The site on the probable nicotinate-nucleotide adenylyltransferase of Staphylococcus agnetis poses a problem of mixed chemistry. Its helices and loops display flexible methionines and other nonpolar side chains among glutamates, a histidine and exposed backbone groups. A binder has to cover the greasy parts without leaving the polar ones short of hydrogen-bond partners. All structures here are computed, and each verdict rests on a prediction of the interface, with no affinity ever measured.

Target sequence: MEKIVIYGGQFNPIHSAHEMVATMVNEAIAPDIFYFLPSYKSPLKVHTDIIDVKHRIEMIQCVIKNLGFGTIRYDELERKGDSYTYDTLKIVQEAHPSAKLYFVIGTDQYEQLAQWYKIDMLRSFVTFIVVNRQPKAVINDESIIQVNMPEMAISSTEIRERRKRGQTIHMWVPLNVEHYIMKEDLYG

Starting binder, 88 residues: RVRLNVDEEDFEGLTDEEIEYRFYEMVRALLEAAKERGFTAEERAELFSAAFKALAKAKTAKEYAEEYKKVVKKYRELEKRAEERRRR

This is the structural model for those sequences.
């Protein structure tokens, strides 16, 4: 049975915690395919912090190089509008009708899962992997796979803010991602 | 080039940026060693978490040395787990 993991996020930028999640999930599931699924960012929300999609893609590729696994899906970047996880994962299911699909989410997304568009349909063909960043929390739900991550206070928002303040981002991002951010003068 | 022994003078006379860079390089070497010795992804994440907390906590050369020693202690704890796994 083919196993496919899909890891969604804005990845603005992808950072060390994302890389660790990908590593831990890949080890736990041993999938045949691991997809990174960057979300679309609306051009109507123009901010000085918004970078070109090409840069987010390049930084994800830096992490893929470190991992030695992974492929980027462009479905949500190409859709240009509201993106519902159901719609994207249905496309993946149709391309891989015999595969077991896993979707990676955080505990905050898990708490709001009942509100997701067509969640009952989505649960019928996707197993959720819930990444718990608070190591002693127990989730009583037999329908999910729980991955416990050590506490890491790393966020893309803090990375972007540190760049604006001229502070280093060592350890916040992998070395090759840091090199790319500095070379392209991103977020600063 | 793993550093398992450290003291205050390894960080003395450095700017805040230089200290953070040196600390990061030492941690990176330790994480590479952990991978080579067969630590699991979870164990490597535990080690990284400890190192990241140390980076956020320390402010002086003495504190950086003390916090790095805690990271090394965690490394040795995880190494014992990895050795126990291999004996099974």
């Amino acid at each position: 049975m083919e196993k496919i993991v899909i890891y969604g996020g804005q990845f603005n930028p992808i950072h060390s915690a994302h890389e660790m999640v990908a590593t831990m999930v890949n080890e736990a599931i041993a999938p045949d395919i691991f997809y990174f699924l960057p979300s679309y960012k609306s051009p109507l929300k123009v901010h000085t912090d918004i970078i070109d999609v090409k840069h987010r893609i390049e930084m994800i590729q830096c992490v893929i190089k470190n991992l030695g696994f992974g492929t980027i899906r462009y479905d949500e970047l190409e859709r240009k509008g509201d993106s519902y996880t159901y719609d994207t994962l249905k496309i993946v299911q149709e391309a891989h009708p015999s595969a077991k699909l896993y979707f990676v989410i955080g505990t905050d997304q898990y708490e709001q899962l009942a509100q997701w568009y067509k969640i009952d349909m989505l649960r019928s063909f996707v197993t959720f992997i819930v990444v718990n960043r608070q190591p002693k929390a127990v989730i009583n739900d037999e329908s999910i796979i729980q991955v416990n991550m050590p506490e890491m206070a790393i966020s893309s928002t803090e990375i972007r803010e540190r760049r604006k303040r001229g502070q280093t981002i060592h350890m916040w991002v992998p070395l090759n991602v840091e090199h790319y951010i500095m070379k392209e003068d991103l977020y600063g | 080039r793993v550093r398992l022994n450290v003291d205050e003078e390894d960080f003395e006379g450095l700017t805040d940026e230089e200290i953070e860079y040196r600390f990061y390089e030492m941690v990176r070497a330790l994480l590479e060693a952990a991978k080579e010795r067969g630590f699991t992804a979870e164990e490597r994440a535990e080690l990284f978490s400890a190192a990241f907390k140390a980076l956020a906590k320390a402010k002086t050369a003495k504190e950086y040395a003390e916090e790095y020693k805690k990271v090394v202690k965690k490394y040795r704890e995880l190494e014992k787990r990895a050795e126990e796994r291999r004996r099974r």

The binder initially presents two helices. The first lies along the target's Thr168, His170, Met171 and Leu175, while the second runs from the target's Met24 and Glu27 past Pro150 to Ile154 and Trp172. Every edit is to the binder, and each design is made from and compared with the best so far, the incumbent.

With glycine in place of Glu20 and histidine in place of Leu55, the first design is predicted to bind more tightly and becomes the incumbent. Glu20, on the first helix, donated or accepted a hydrogen bond at the target's Thr168; glycine gives that up and only grazes the target's His170. On the second helix, His55 rests against the target's Met171 as leucine did, and the binder's Tyr21 now reaches the target's Leu175. Removing a side chain may let the first helix settle better, though either edit could be responsible.

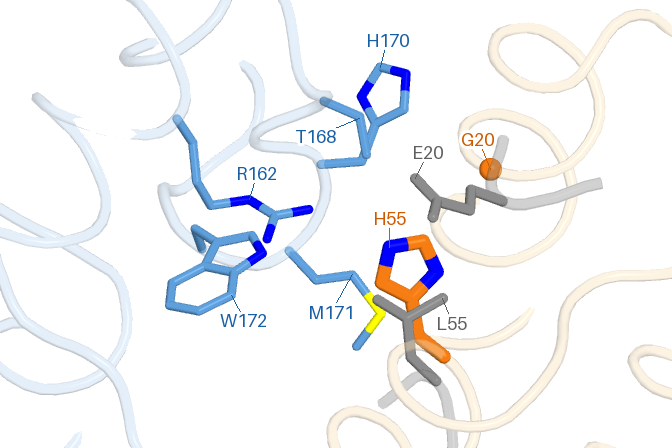
Positions 20 and 55 near the target's Thr168, His170 and Met171, with old side chains gray, new ones orange and target residues blue. Each close-up shows one of several predicted models, with close polar atoms joined by dashes; the text counts only contacts that most of the models share.

The next design has aspartate in place of Glu17, methionine in place of Ile19, lysine in place of Glu42 and lysine in place of Thr60. It is predicted to bind more tightly, and all four edits carry forward. Glu17 only brushed the target's His170, whereas the shorter Asp17 forms two hydrogen bonds with it, one involving backbone. Lys42 lies on the target's Met24 as glutamate did, and positions 19 and 60 make no lasting contact. The new bonds are the likeliest source of the gain, but Asp17 is not tested alone.

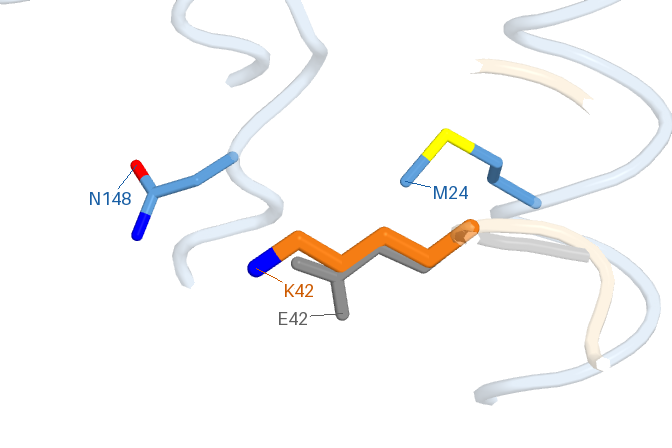
Lysine in place of Glu42, beside the target's Met24 and Asn148.

Methionine in place of Ala41, with glycine in place of Ala45, gives a design predicted to bind far more weakly. In the incumbent, these second-helix alanines sit close to the target: Ala41 against Thr23, Met24 and Glu27, and Ala45 against Pro150. The variant cannot be placed reliably, so its contacts are unknown. Methionine may be too long for the space, and glycine may loosen the helix.

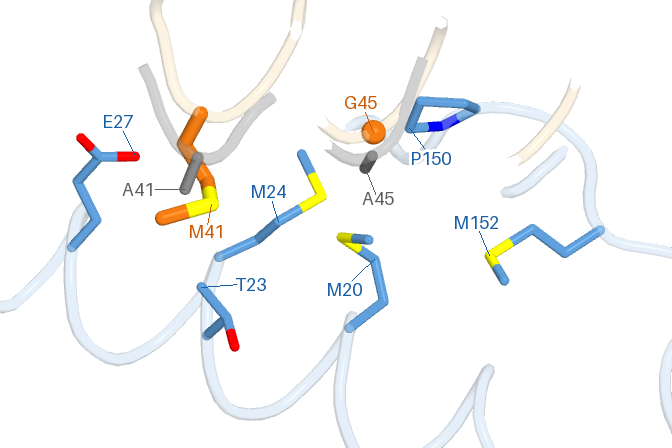
Methionine at 41 and glycine at 45, with the target's Thr23, Met24, Glu27 and Pro150.

Alanine in place of Gly20 and methionine in place of Arg28 are together predicted to make the design bind more weakly. Met28 keeps arginine's contact with the target's Leu175. Ala20 presses on the target's His170, and the binder's Asp17 loses its backbone hydrogen bond to that residue. Even a methyl group may be enough to disturb this spot, although a cost from Met28 cannot be excluded.

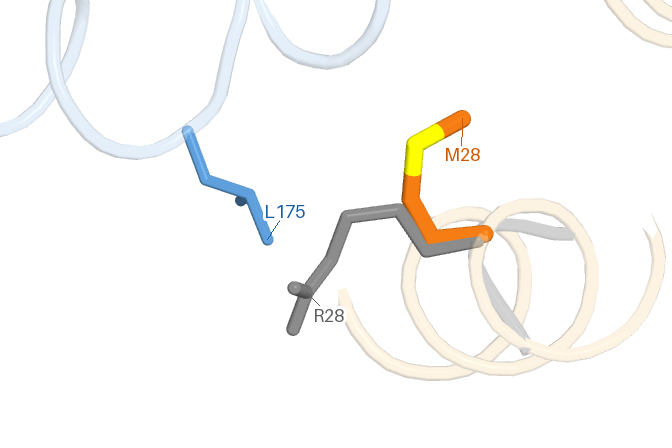
Methionine in place of Arg28, next to the target's Leu175.

A design with glutamate in place of Ala45 and valine in place of Ala51 is predicted to bind much more weakly. Ala45 lay against the target's Pro150 and Ala51 skimmed its Met171, but no dependable arrangement emerges for their replacements. Glutamate would bring a charge into largely nonpolar surroundings, and the branched valine is less comfortable in a helix than alanine. Either could contribute.

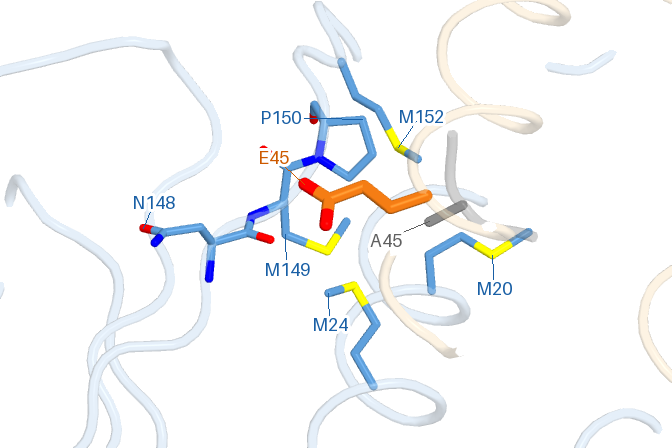
Glutamate at 45, laid onto the earlier design's pose, near the target's Met20, Met24 and Pro150.

Given tryptophan in place of Phe48 and arginine in place of His55, the binder is predicted to bind more weakly. Trp48 meets the same target residues as phenylalanine: Ser16, Met20, Met152, Ile154 and Met171. Arg55 likewise stays on the target's Met171, so the contacts do not explain the loss. The larger ring may fit less well, or the charge may suit a methionine neighbour poorly.

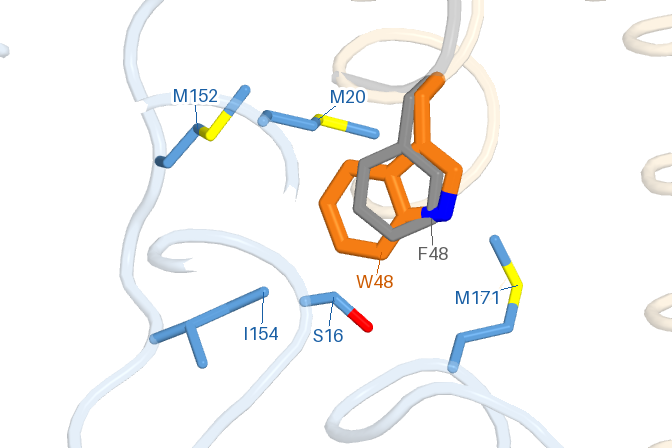
Tryptophan in place of Phe48, among the target's Ser16, Met20, Met152, Ile154 and Met171.

Four edits come together next: tyrosine in place of Gly20, glutamine in place of Tyr21, asparagine in place of Thr40 and methionine in place of Phe52. The design is predicted to bind far more weakly. Tyr20 spreads over the target's His170, Met171 and Leu175 and bonds to the backbone of Met171. Meanwhile the binder's Asp17 loses both hydrogen bonds, Gln21 no longer covers the target's His170, and Met52 misses the target's Trp172. Asn40, in a loop, remains at the fringe. New contacts, including salt bridges elsewhere, apparently cannot repay the lost bonds and aromatic packing.

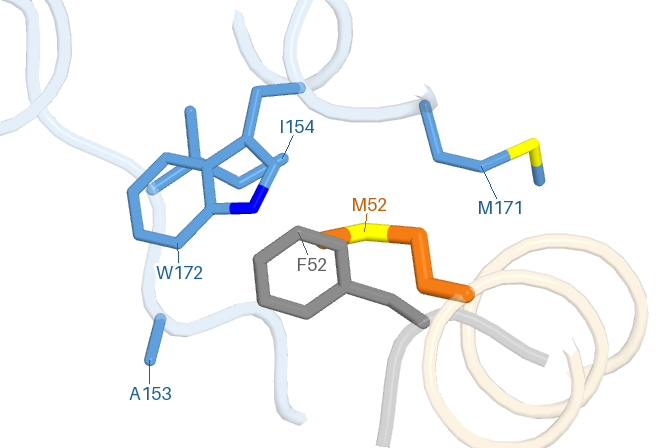
Methionine in place of Phe52, with the target's Ile154, Met171 and Trp172.

Lysine in place of Arg28, paired with proline in place of Ala51, yields a design predicted to bind far more weakly. Arg28 rested on the target's Leu175 and Ala51 lay at the edge of its Met171; the variant has no trustworthy docked structure. Lysine preserves the charge, so suspicion falls on proline, which lacks the amide hydrogen needed in the middle of a helix.

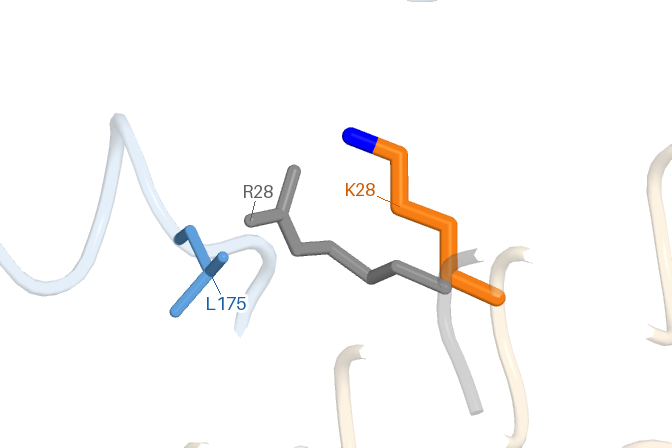
Lysine in place of Arg28, beside the target's Leu175.

With glycine in place of Ala41 and valine in place of Ala45, the design is predicted to bind about as tightly, and the incumbent stays. Gly41 surrenders alanine's packing but keeps the backbone hydrogen bond to the target's Glu27. Val45 extends from the target's Pro150 to its Met20, Thr23 and Met24. The two positions are about a helical turn apart, and one seems to fill the space that the other vacates.

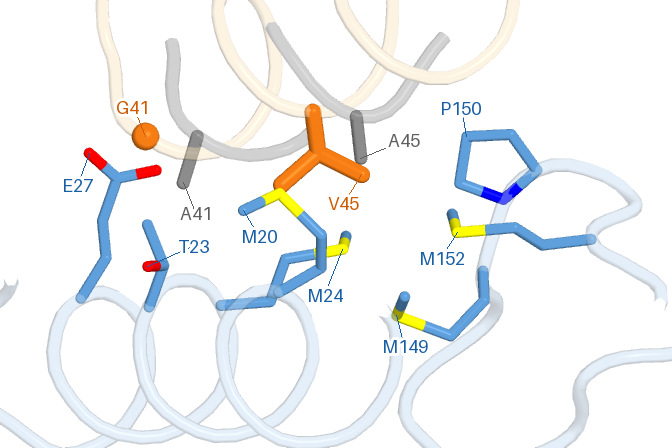
Glycine at 41 and valine at 45, facing the target's Met20, Thr23, Met24, Glu27 and Pro150.

The design bearing proline in place of Ala41 and asparagine in place of Lys53 is predicted to bind much more weakly. Pro41 still touches the target's Thr23, Met24 and Glu27, but the backbone hydrogen bond to Glu27 disappears, as expected of a residue with no amide hydrogen. Asn53, shorter and neutral, drops lysine's salt bridge to the target's Glu151. Two polar links go at once, and their shares of the loss cannot be separated.

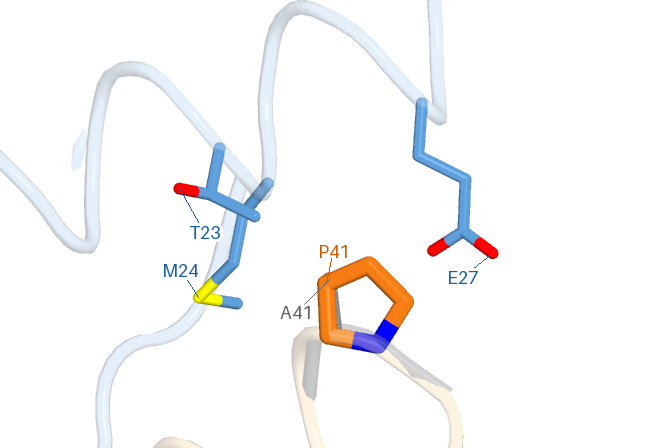
Proline in place of Ala41, with the target's Thr23, Met24 and Glu27.

Aspartate in place of Arg28 and glutamine in place of Lys42 leave predicted binding essentially unchanged, and neither is kept. Asp28 lies on the target's Leu175 despite the reversed charge. Gln42 trades firm contact with the target's Met24 for glancing ones there and at Glu27, Asn148 and Pro150. Unless the effects cancel, neither position needs a positive charge.

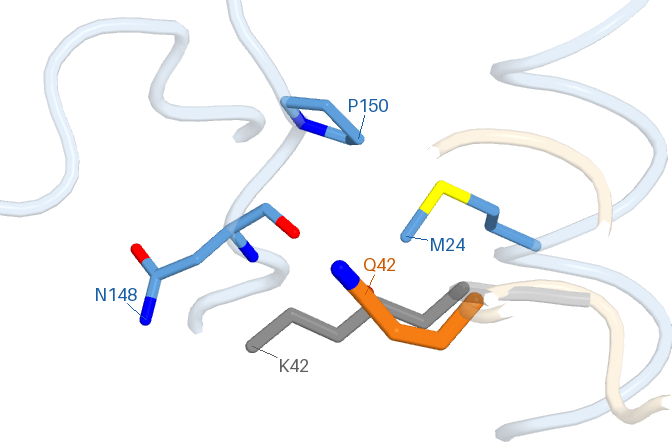
Glutamine in place of Lys42, near the target's Met24, Asn148 and Pro150.

Another design combines threonine in place of Asp7, alanine in place of Gly20, serine in place of Tyr24 and histidine in place of Phe52. It is predicted to bind far more weakly. Position 7 remains away from the target. Ser24 still meets the target's His170 and Met171 but lacks tyrosine's hydrogen bonds to the backbone of Val173 and Leu175. His52 keeps phenylalanine's neighbours while bringing a more polar ring to them. Ala20 just reaches the target's Thr168, and the binder's Asp17 loses both bonds to His170. Several causes are plausible, though a side chain at 20 again accompanies disruption at 17.

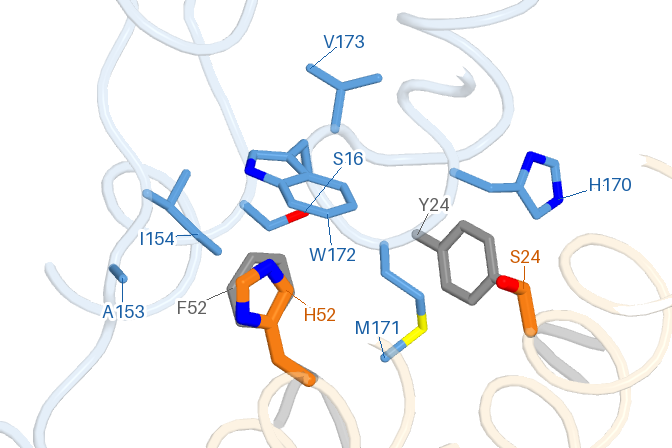
Serine at 24 and histidine at 52, with the target's Ile154, His170, Met171, Trp172 and Val173.

Carrying alanine in place of Tyr24 and aspartate in place of Arg28, the following design is predicted to bind more tightly and takes over as incumbent. Ala24 only skims the target's His170, Met171 and Leu175, giving up tyrosine's packing and backbone hydrogen bonds. Asp28 stays on the target's Leu175. The contacts offer no explanation for a gain. Since Asp28 brought no net change alongside Gln42, alanine may be the contributor, perhaps by easing crowding beneath the first helix. Tyrosine's bonds are evidently dispensable, so their loss need not explain the Ser24 result.

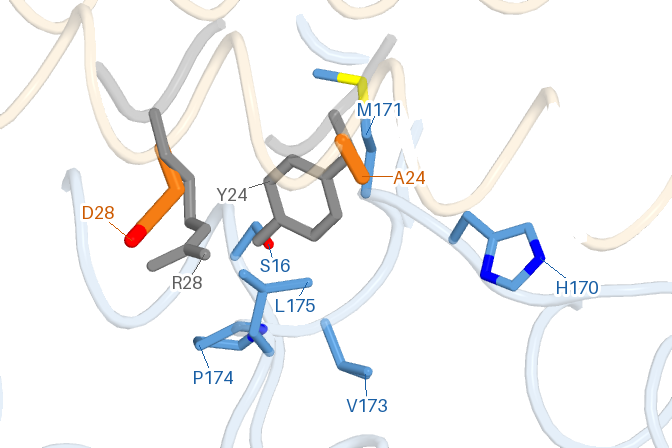
Alanine at 24 and aspartate at 28, beside the target's His170, Met171, Val173 and Leu175.

Glycine in place of Asp17, aspartate in place of Gly20, asparagine in place of Glu25 and tyrosine in place of Lys42 produce a design predicted to bind far more weakly. Gly17 loses the hydrogen bonds to the target's His170 and the contact with its Thr168, which Asp20 merely brushes. Asn25 and the binder's Tyr21 and Asp28 all part from the target's Leu175. Tyr42 broadens its contact from the target's Met24 to Asn148, Met149 and Pro150, but this seems a poor exchange for loosening the first helix.

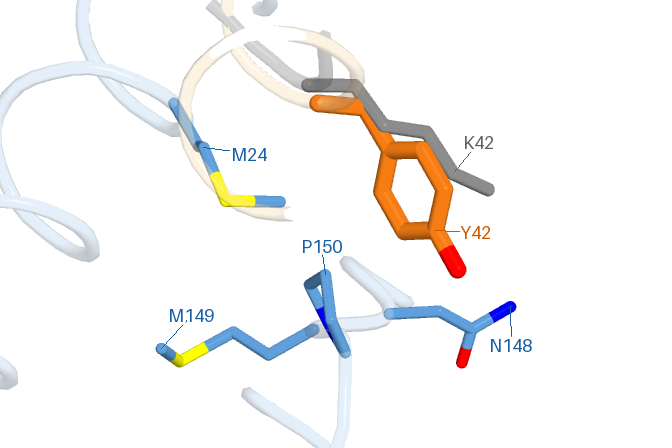
Tyrosine in place of Lys42, with the target's Met24, Asn148, Met149 and Pro150.

With leucine in place of Ala24 and threonine in place of Asp28, the binder is predicted to bind much more weakly. Leu24 restores full contact with the target's His170, Met171 and Leu175, while Thr28 draws back from Leu175. This fits the idea that bulk at 24 props the helix away, but threonine's weak preference for helices could also matter.

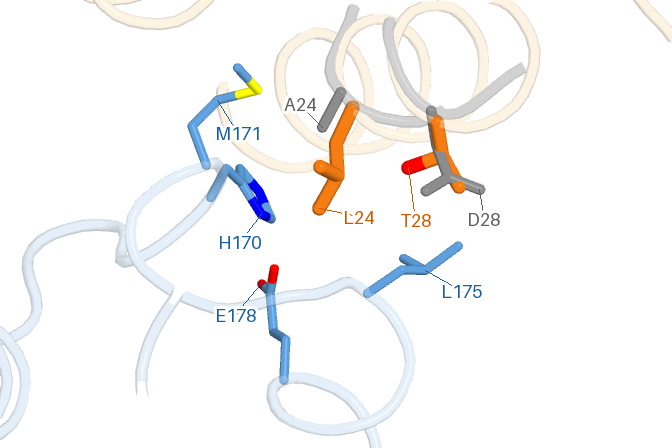
Leucine at 24 and threonine at 28, near the target's His170, Met171, Leu175 and Glu178.

Glycine in place of Ala41 and valine in place of Ala45, now on the newer incumbent, are predicted to leave binding about the same and are not retained. Gly41 again holds the backbone bond to the target's Glu27, and Val45 adds the target's Thr23 and Met24 to alanine's contacts. The binder's Lys53 loses its salt bridge without a net penalty, which suggests that the missing backbone bond mattered more in the Pro41 design.

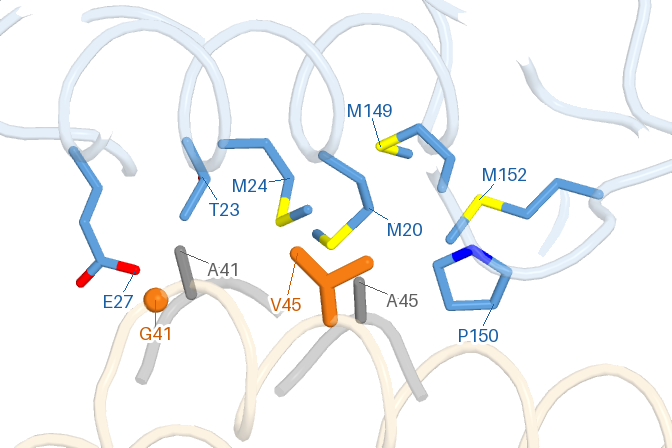
Glycine at 41 and valine at 45, with the target's Met20, Thr23, Met24, Glu27 and Pro150.

The best design overall is the one that introduced Ala24 and Asp28, and it also carries Asp17, Met19, Gly20, Lys42, His55 and Lys60. Its interface is modelled with confidence, and it is predicted to bind far more tightly than the starting binder.

Final binder: RVRLNVDEEDFEGLTDDEMGYRFAEMVDALLEAAKERGFTAKERAELFSAAFKAHAKAKKAKEYAEEYKKVVKKYRELEKRAEERRRR

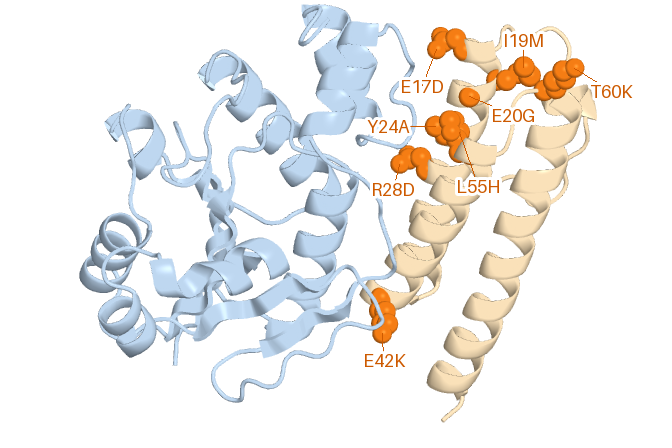
The whole final complex, with the target pale blue, the binder pale orange and side chains that differ from the start as orange spheres.

The predictions favor a binder that covers the target's nonpolar patch around Met20, Ile154, Met171 and Trp172 with phenylalanines at 48 and 52, and its His170 and Leu175 with tyrosine at 21. Two polar links accompany the best designs: Asp17 to the target's His170, and the backbone of binder residue 41 to the target's Glu27. Where the helices approach the target, small residues are favored: glycine at 20, alanine at 24, and alanines at 41 and 45, with the glycine and valine pair an equal alternative. Positions 28 and 42 appear to tolerate different charges.

Because every design combines edits, these preferences are inferences. They argue against a side chain at 20, bulk at 24 or 41, a charge at 45, and proline at 41 or 51. They also warn against adding contacts for their own sake, since designs with larger side chains often touch more of this target and yet are predicted to bind more weakly.